The target is phosphoribosylglycinamide formyltransferase from unclassified Elusimicrobiota.

Target sequence: MAAMSGEDKTLKRVREICLKIPDMTETSSWGHANWRVGKKLFAAFDEFKGRKTLSFFTGVAGQDDLLADRRFALSPYTDHHGWLCLQLDRDTDWTEVRALIVRSHALVTAAAAPKGGATA

Starting minibinder: EEEEEEEFEEVSEEQFEEAVKEVVEEVEGVDDESDIDDIVYSVLLSFRMPKRYSKKIKKILKQ

Predicted starting complex, target first:
């Protein structure tokens, strides 16, 4: 019955959230789905040994509150701060996940704009 | 502790370069240093590599 469950349900839910984000591009290298605005990564999905993990950006200022909750951890795949991972399972609050992804996209998009570079 | 080899496994130079190329093609090239960091993230994630491989990936991207 593998064909009936060919797409991971957790991945499908993350993808559905990301598909609603404007200017989103999905990239998939080596079986790992990534979501970008332009070339800037704002979300990534990983499955390793049955563990499903969402990576997202929250910025350095936003990460401490989330890290107080043991469901979140610093991403192991980057040299810089602001990237967290959330373990996804059947108890996942999908309203929370949507908010995290939307905020990640907003932060990444704002960082790419020259908002304060020339003037206030 | 021999079962931890999955996380310790070295990737071949060919797989490594191919992974980097594939990500670069998917994002339609590299414009600046922030693009490089995102490509590095994607490659490290795909192979579950230690972060110390970041320099090696960056070297390939700047060839």
């Amino acid at each position: 019955m593998a064909a009936m469950s060919g797409e991971d349900k957790t991945l499908k839910r993350v993808r559905e959230i990301c598909l609603k984000i404007p200017d989103m591009t999905e990239t998939s290298s080596w079986g790992h789905a990534n979501w970008r605005v332009g070339k800037k990564l704002f979300a990534a999905f990983d499955e390793f040994k049955g563990r499903k993990t969402l990576s997202f950006f929250t910025g350095v200022a936003g990460q401490d509150d989330l890290l107080a909750d043991r469901r979140f951890a610093l991403s192991p795949y980057t040299d810089h701060h602001g990237w967290l991972c959330l373990q996804l399972d059947r108890d996942t609050d999908w309203t929370e996940v949507r908010a995290l992804i939307v905020r990640s996209h907003a932060l990444v998009t704002a960082a790419a704009a020259p908002k304060g570079g020339a003037t206030a | 502790e021999e079962e931890e080899e999955e996380e310790f496994e070295e990737v071949s130079e060919e797989q490594f370069e191919e992974a980097v190329k594939e990500v670069v093609e998917e994002v339609e090239g590299v414009d600046d240093e922030s693009d490089i960091d995102d490509i590095v993230y994607s490659v490290l994630l795909s192979f579950r590599m230690p972060k110390r491989y970041s320099k090696k990936i960056k070297k390939i991207l700047k060839q």

All structures and outcomes here are computed predictions, and none has been measured.

## Variant 1: Y41A

The predicted effect of Y41A, in the binder's third helix, is neutral. The starting design has no reliable binding pose, so the tyrosine has no known contacts to compare. The alanine rests against target T78, but the starting sequence remains the baseline.

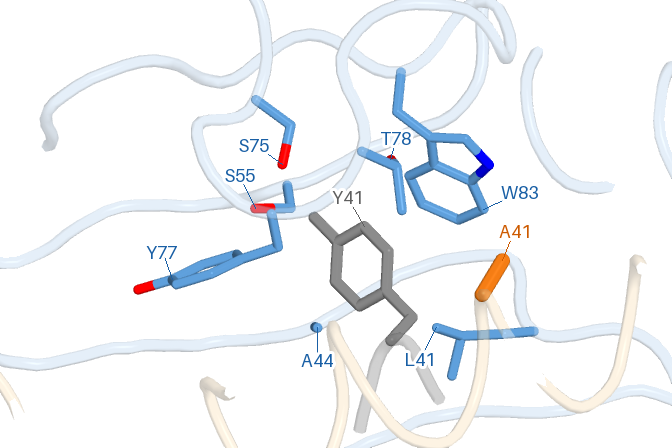
Y41A near target Y77, T78 and W83, with the old side chain in gray, the new one in orange and target residues in blue. Dashes in these pictures mark polar contacts in a single prediction; the discussion ignores those that don't recur across predictions.

## Variant 2: A19N+E28M+R48V

A19N+E28M+R48V is expected to reduce affinity. It puts an amide in helix 2 and swaps two charged loop residues for hydrophobic ones. Neither design docks convincingly, so contacts cannot explain the loss, and the mutations are dropped.

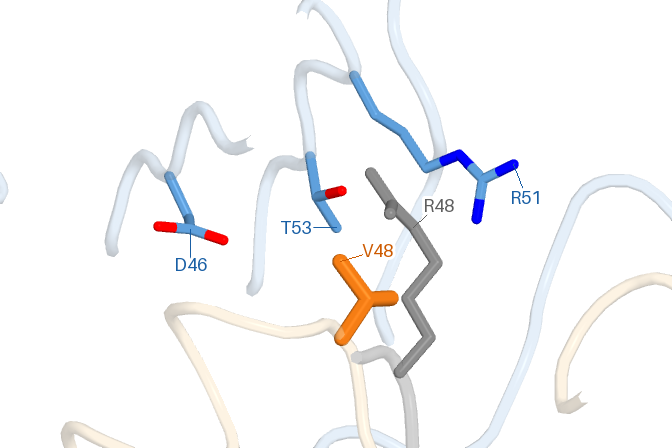
R48V near target D46, R51 and T53, with the old binder overlaid on the new pose.

## Variant 3: S34E+D38F+L44P

For S34E+D38F+L44P, all in helix 3, the predicted effect is negative. Again there is no dependable pose to interpret. Proline tends to disrupt helices, which makes L44P a suspect, but it is not tested alone. The baseline stays.

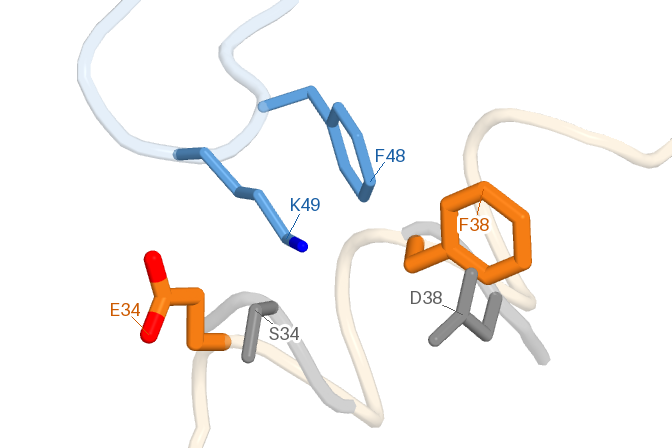
D38F and S34E near target F48 and K49, with the old binder overlaid on the new pose.

## Variant 4: D35E

D35E is expected to enhance affinity and becomes the baseline. The binder now has a defined pose, yet E35 makes no consistent contact with the target. Glutamate suits helices better than aspartate, so it may help indirectly by steadying helix 3.

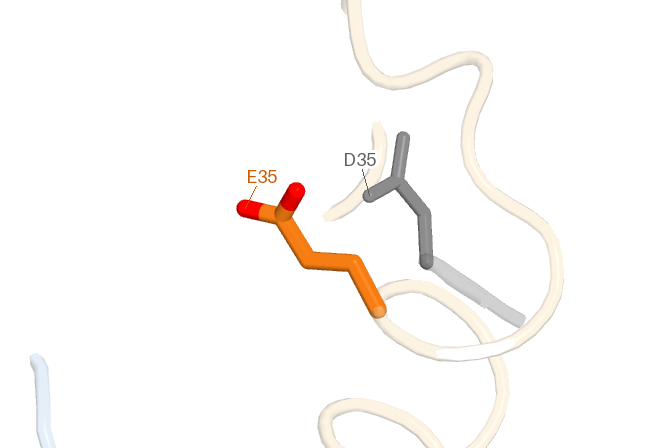
D35E, with the old binder overlaid on the new pose and no target residue close enough to draw.

## Variant 5: S46A

S46A leaves predicted affinity essentially unchanged. This helix 3 residue hydrogen-bonds to target N34 through its backbone, so the serine hydroxyl appears dispensable. Alanine keeps that bond, adds a backbone bond to target S29 and touches target L41, while binder L45 loses target A44. The baseline keeps serine.

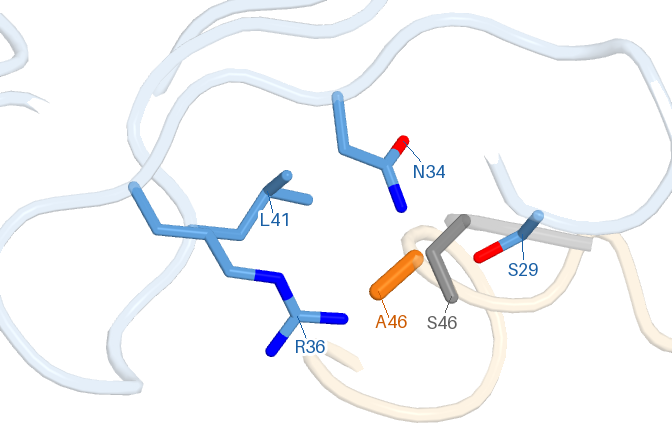
S46A beside target S29, N34, R36 and L41.

## Variant 6: S42E

The predicted effect of S42E is neutral too, and it is not kept. The serine, in helix 3, only grazes target L41. Glutamate packs against target K40 and L41, forming a salt bridge with the former and a hydrogen bond to the latter's backbone. The cost of desolvating a charge, or binder L45 again losing target A44, may cancel the gain.

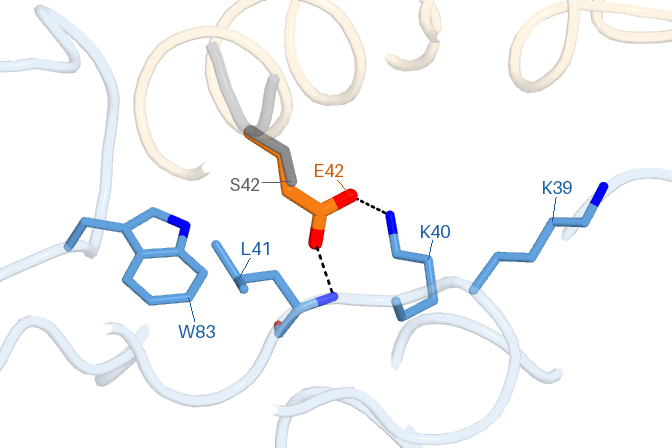
S42E among target K39, K40, L41 and W83.

## Variant 7: Q15K+D37E+S46A

Q15K+D37E+S46A has a positive predicted effect, and all three mutations enter the baseline. Binder positions 15 and 37 still lie against target W30 and H81, respectively. A46 keeps the backbone bond to target N34 and adds contact with target L41.

Along helix 2, binder E18 gains a hydrogen bond to target W30, and binder E25 and E26 form salt bridges with target K39 and K40. S46A alone was neutral, so the benefit probably involves the other mutations or the combination.

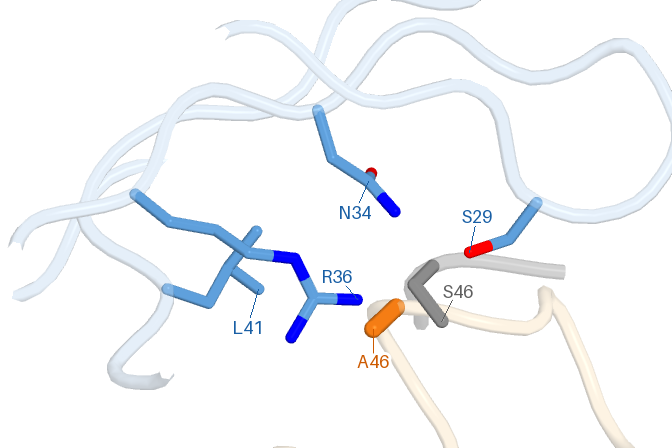
S46A, one of the three mutations, beside target S29, N34, R36 and L41.

## Variant 8: E1S+E4F+F8L

At the binder's N-terminus, E1S+E4F+F8L is expected to enhance affinity and is carried forward. None of the original residues held a stable contact, and S1 still has none. F4, in helix 1, now lies against target F48, P76 and Y77, and L8 in the following loop also reaches target F48.

Covering this aromatic patch is a plausible source of the gain, though no single mutation can be credited. Helix 2 meanwhile trades its recently gained polar contacts for a salt bridge from binder E26 to target R36.

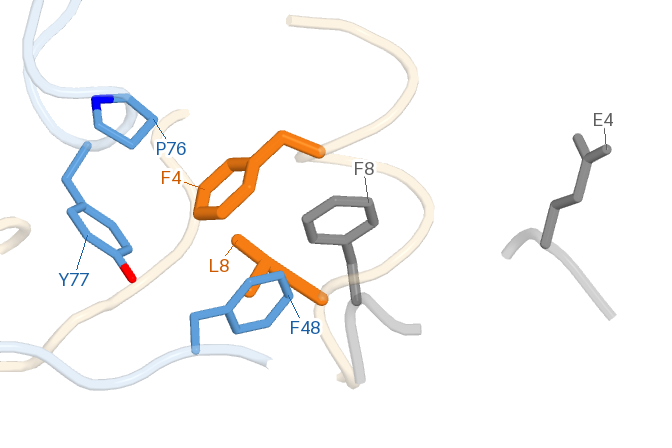
E4F and F8L near target F48, P76 and Y77, with the old binder overlaid on the new pose.

## Variant 9: F4L

With F4L, the predicted effect is negative, so phenylalanine stays. Leucine holds on to target P76 but loses target F48 and Y77. Binder L8 and K51 pick up target Y77 without making up the difference. A broad, flat ring seems to cover this patch better than a smaller branched side chain.

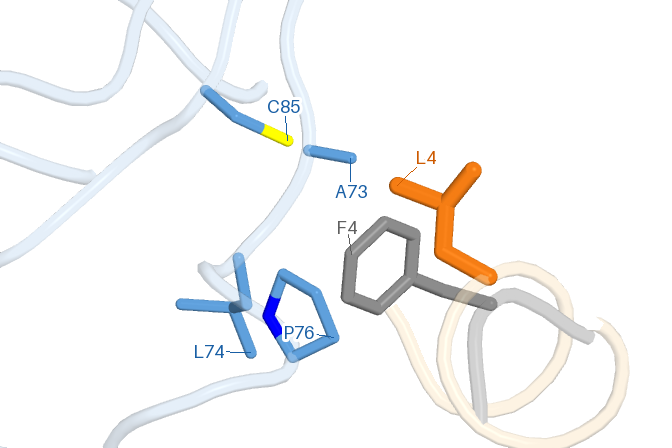
F4L near target A73, L74, P76 and C85, with the old binder overlaid on the new pose.

## Variant 10: A46I

A46I is expected to reduce affinity sharply and is discarded. Isoleucine presses against target S29, N34 and L41, but the backbone hydrogen bond to N34 disappears. Binder F4 and L8 also slip off target F48. Since serine and alanine both fit, the added bulk probably holds helix 3 away from the target's strands.

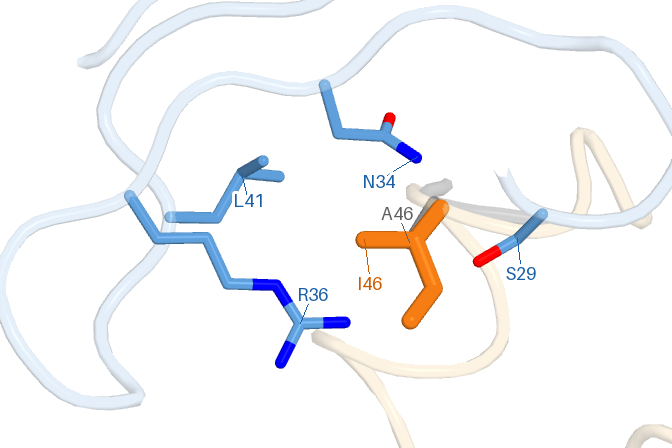
A46I beside target S29, N34, R36 and L41.

## Variant 11: K51F

The predicted effect of K51F, in helix 4, is negative. Lysine forms a salt bridge with target D79, whereas phenylalanine lies along target T78, D79 and H80 with no charge to offer. The wider contact apparently cannot replace the ion pair, and the bridge from binder E26 to target R36 is also lost. Lysine is retained.

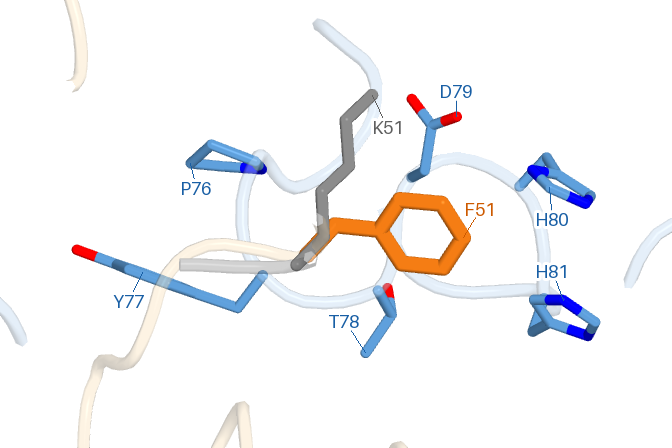
K51F beside the target loop from P76 to H81, including D79.

## Variant 12: E14Y

E14Y has a strongly negative predicted effect, leaving the baseline as it is. Both side chains touch target W30 from helix 2, so the local contacts offer little explanation. Elsewhere, binder L8, E26 and L45 lose target F48, R36 and A44, respectively, suggesting that the larger ring shifts how the binder sits.

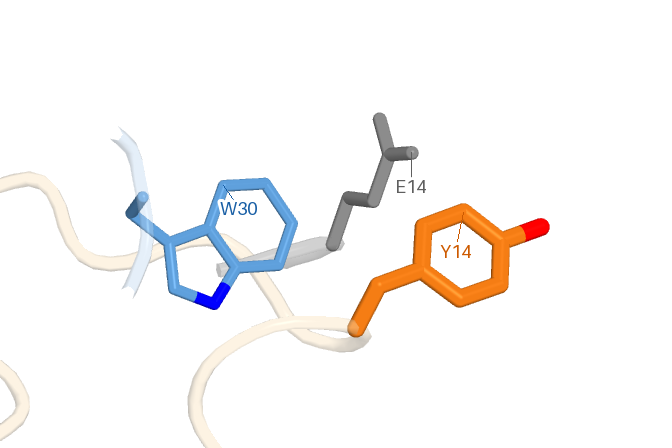
E14Y beside target W30.

## Variant 13: L45Q

A large drop in affinity is expected from L45Q, which is not adopted. The leucine, in helix 3, nestles among target L41, A44, S55, Y77, T78 and W83. Glutamine keeps only Y77. Its polar amide is probably a poor match for this largely hydrophobic pocket.

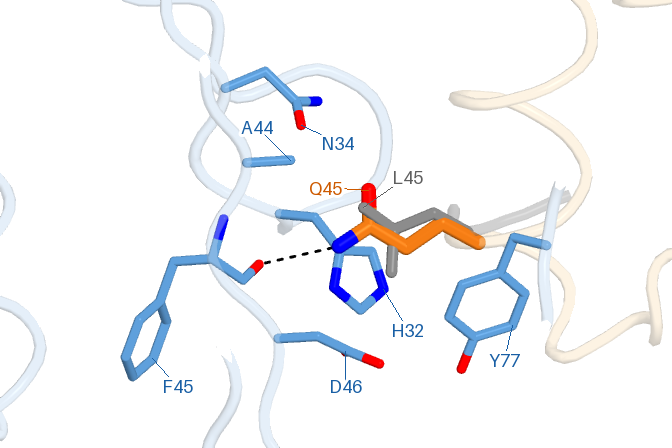
L45Q near target N34, A44 and Y77, with the old binder overlaid on the new pose.

## Variant 14: A46G

A46G is expected to reduce affinity, so alanine stays. Glycine preserves the backbone bond to target N34, but binder F4, E26 and E37 lose target Y77, R36 and H81, respectively. Its flexibility may loosen helix 3. Taken with the serine and isoleucine results, this suggests that a small side chain does better here than either a bulky one or none.

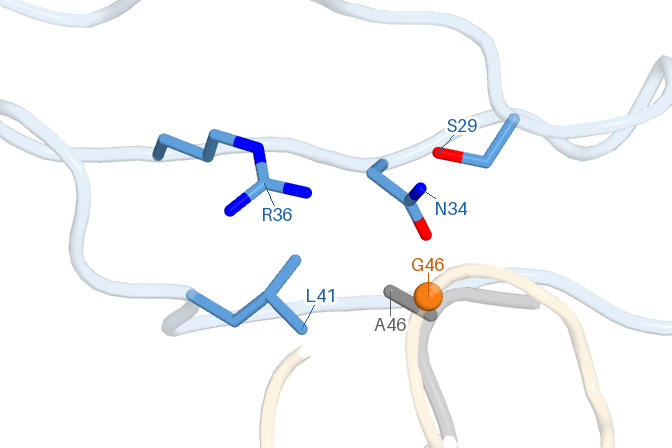
A46G beside target S29, N34, R36 and L41.

## Variant 15: K15I+E18I+D38N

For K15I+E18I+D38N, the predicted effect is strongly negative, and the baseline stands. Binder K15 and E18 had flanked target W30, while binder D38 hydrogen-bonded to target H81. The variant has no trustworthy pose, so the damage cannot be traced to one position.

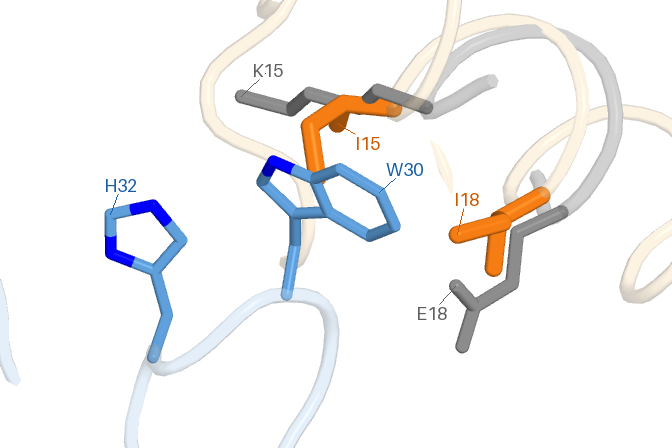
K15I and E18I near target W30 and H32, with the variant overlaid on the baseline's pose.

## Variant 16: K15I

K15I alone is expected to reduce affinity greatly and is also set aside. Isoleucine still touches target W30, but binder F4, E26 and L45 lose target Y77, R36 and T78, respectively. Glutamine and lysine, both long and flexible with polar tips, may lie along the tryptophan more easily than a short, branched residue. This mutation could account for much of the previous variant's loss.

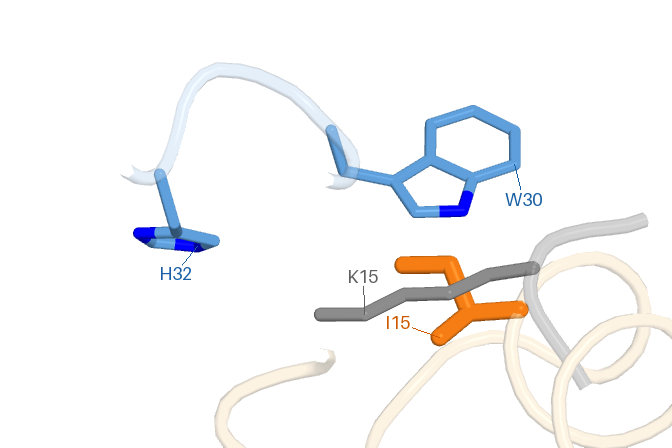
K15I beside target W30 and H32.

## Variant 17: E26H+L44Y+R48L

E26H+L44Y+R48L has a large negative predicted effect and is not kept. The variant no longer settles into a credible pose. In the baseline, binder E26 pairs with target R36, and binder L44 just brushes target Y77.

Binder R48, in the loop after helix 3, does much more. It packs against target H32, D46 and Y77, forms a salt bridge with D46, and hydrogen-bonds to target N34 and the backbone of target A33 and F45. Leucine cannot supply those polar bonds, making R48L the likeliest cause, although it is not isolated.

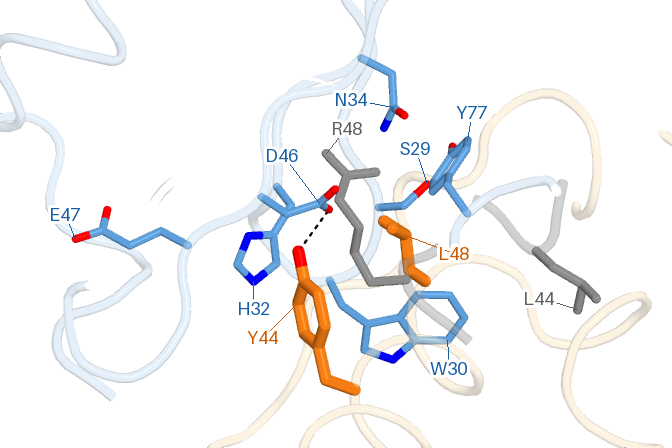
R48L and L44Y near target H32, N34, D46 and Y77.

## Variant 18: F4E+L45Q+F47H

F4E+L45Q+F47H is expected to reduce affinity, so the baseline holds. Binder E4 abandons the aromatic patch, and binder H47 only skims target S29 and W30, where phenylalanine had packed. Binder Q45 touches target L41 and W83 and hydrogen-bonds to target S75. The loss is smaller than with L45Q alone, so these effects do not simply add up.

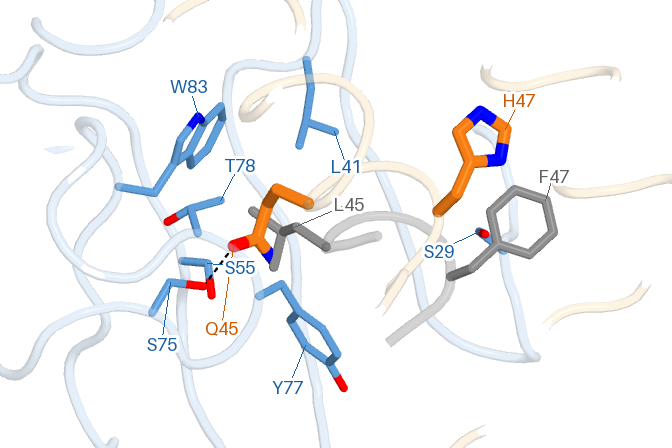
L45Q and F47H near target S29, W30, L41, S75 and W83.

## Variant 19: F47Q

The predicted effect of F47Q is positive, and it joins the baseline. At the end of helix 3, the phenylalanine's packing against target S29 and W30 gives way to a hydrogen bond with W30. Binder A46 gains a backbone bond to target S29 and contact with target L41, and binder S42 reaches target W83, although binder L45 loses target A44. The slimmer, polar side chain may let the helix sit closer.

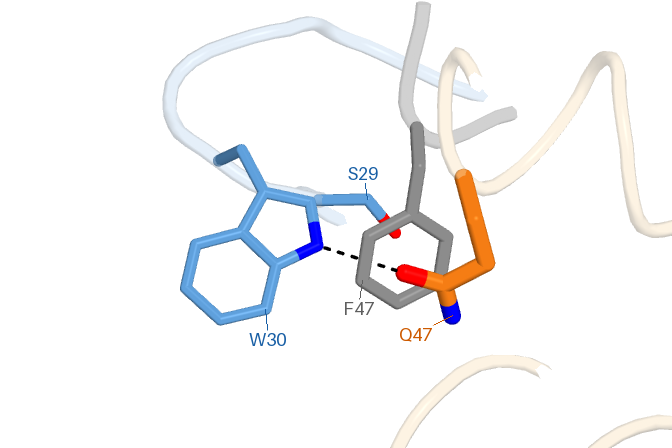
F47Q beside target S29 and W30.

## The final design and what the target favors

The best design carries E1S+E4F+F8L+Q15K+D35E+D37E+S46A+F47Q. It has a confidently modelled interface and is expected to bind far better than the start.

Final sequence: SEEFEEELEEVSEEKFEEAVKEVVEEVEGVDDESEIEDIVYSVLLAQRMPKRYSKKIKKILKQ

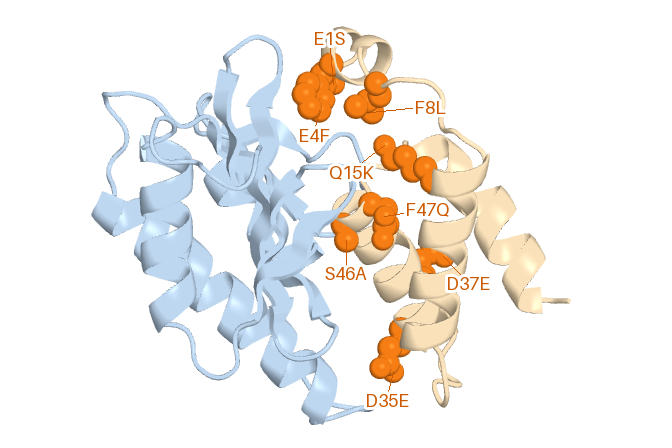
The final complex, with the target in pale blue, the binder in pale orange and side chains that differ from the start as orange spheres.

The predictions favor an interface centered on the end of binder helix 3. Position 45 needs a hydrophobic residue such as leucine against target L41, Y77 and W83. Position 46 should be alanine or serine, leaving its backbone free to bond with target N34. Glutamine at 47 suits target W30, and the contacts argue for arginine at 48 to engage target D46 and the nearby backbone.

Around this core, the models favor phenylalanine at binder position 4 against target F48 and P76, and lysine at 51 opposite target D79. Long polar side chains at binder positions 14, 15 and 18 line target W30, while binder E22 and E26 pair with target R36.

Avoid a polar residue at binder position 45, bulk or glycine at 46, and loss of the ring at 4 or the charge at 51. Adding hydrophobic side chains is no general remedy: it is part of a predicted gain at the target's F48 patch, but the ones tried beside target W30 are expected to reduce affinity.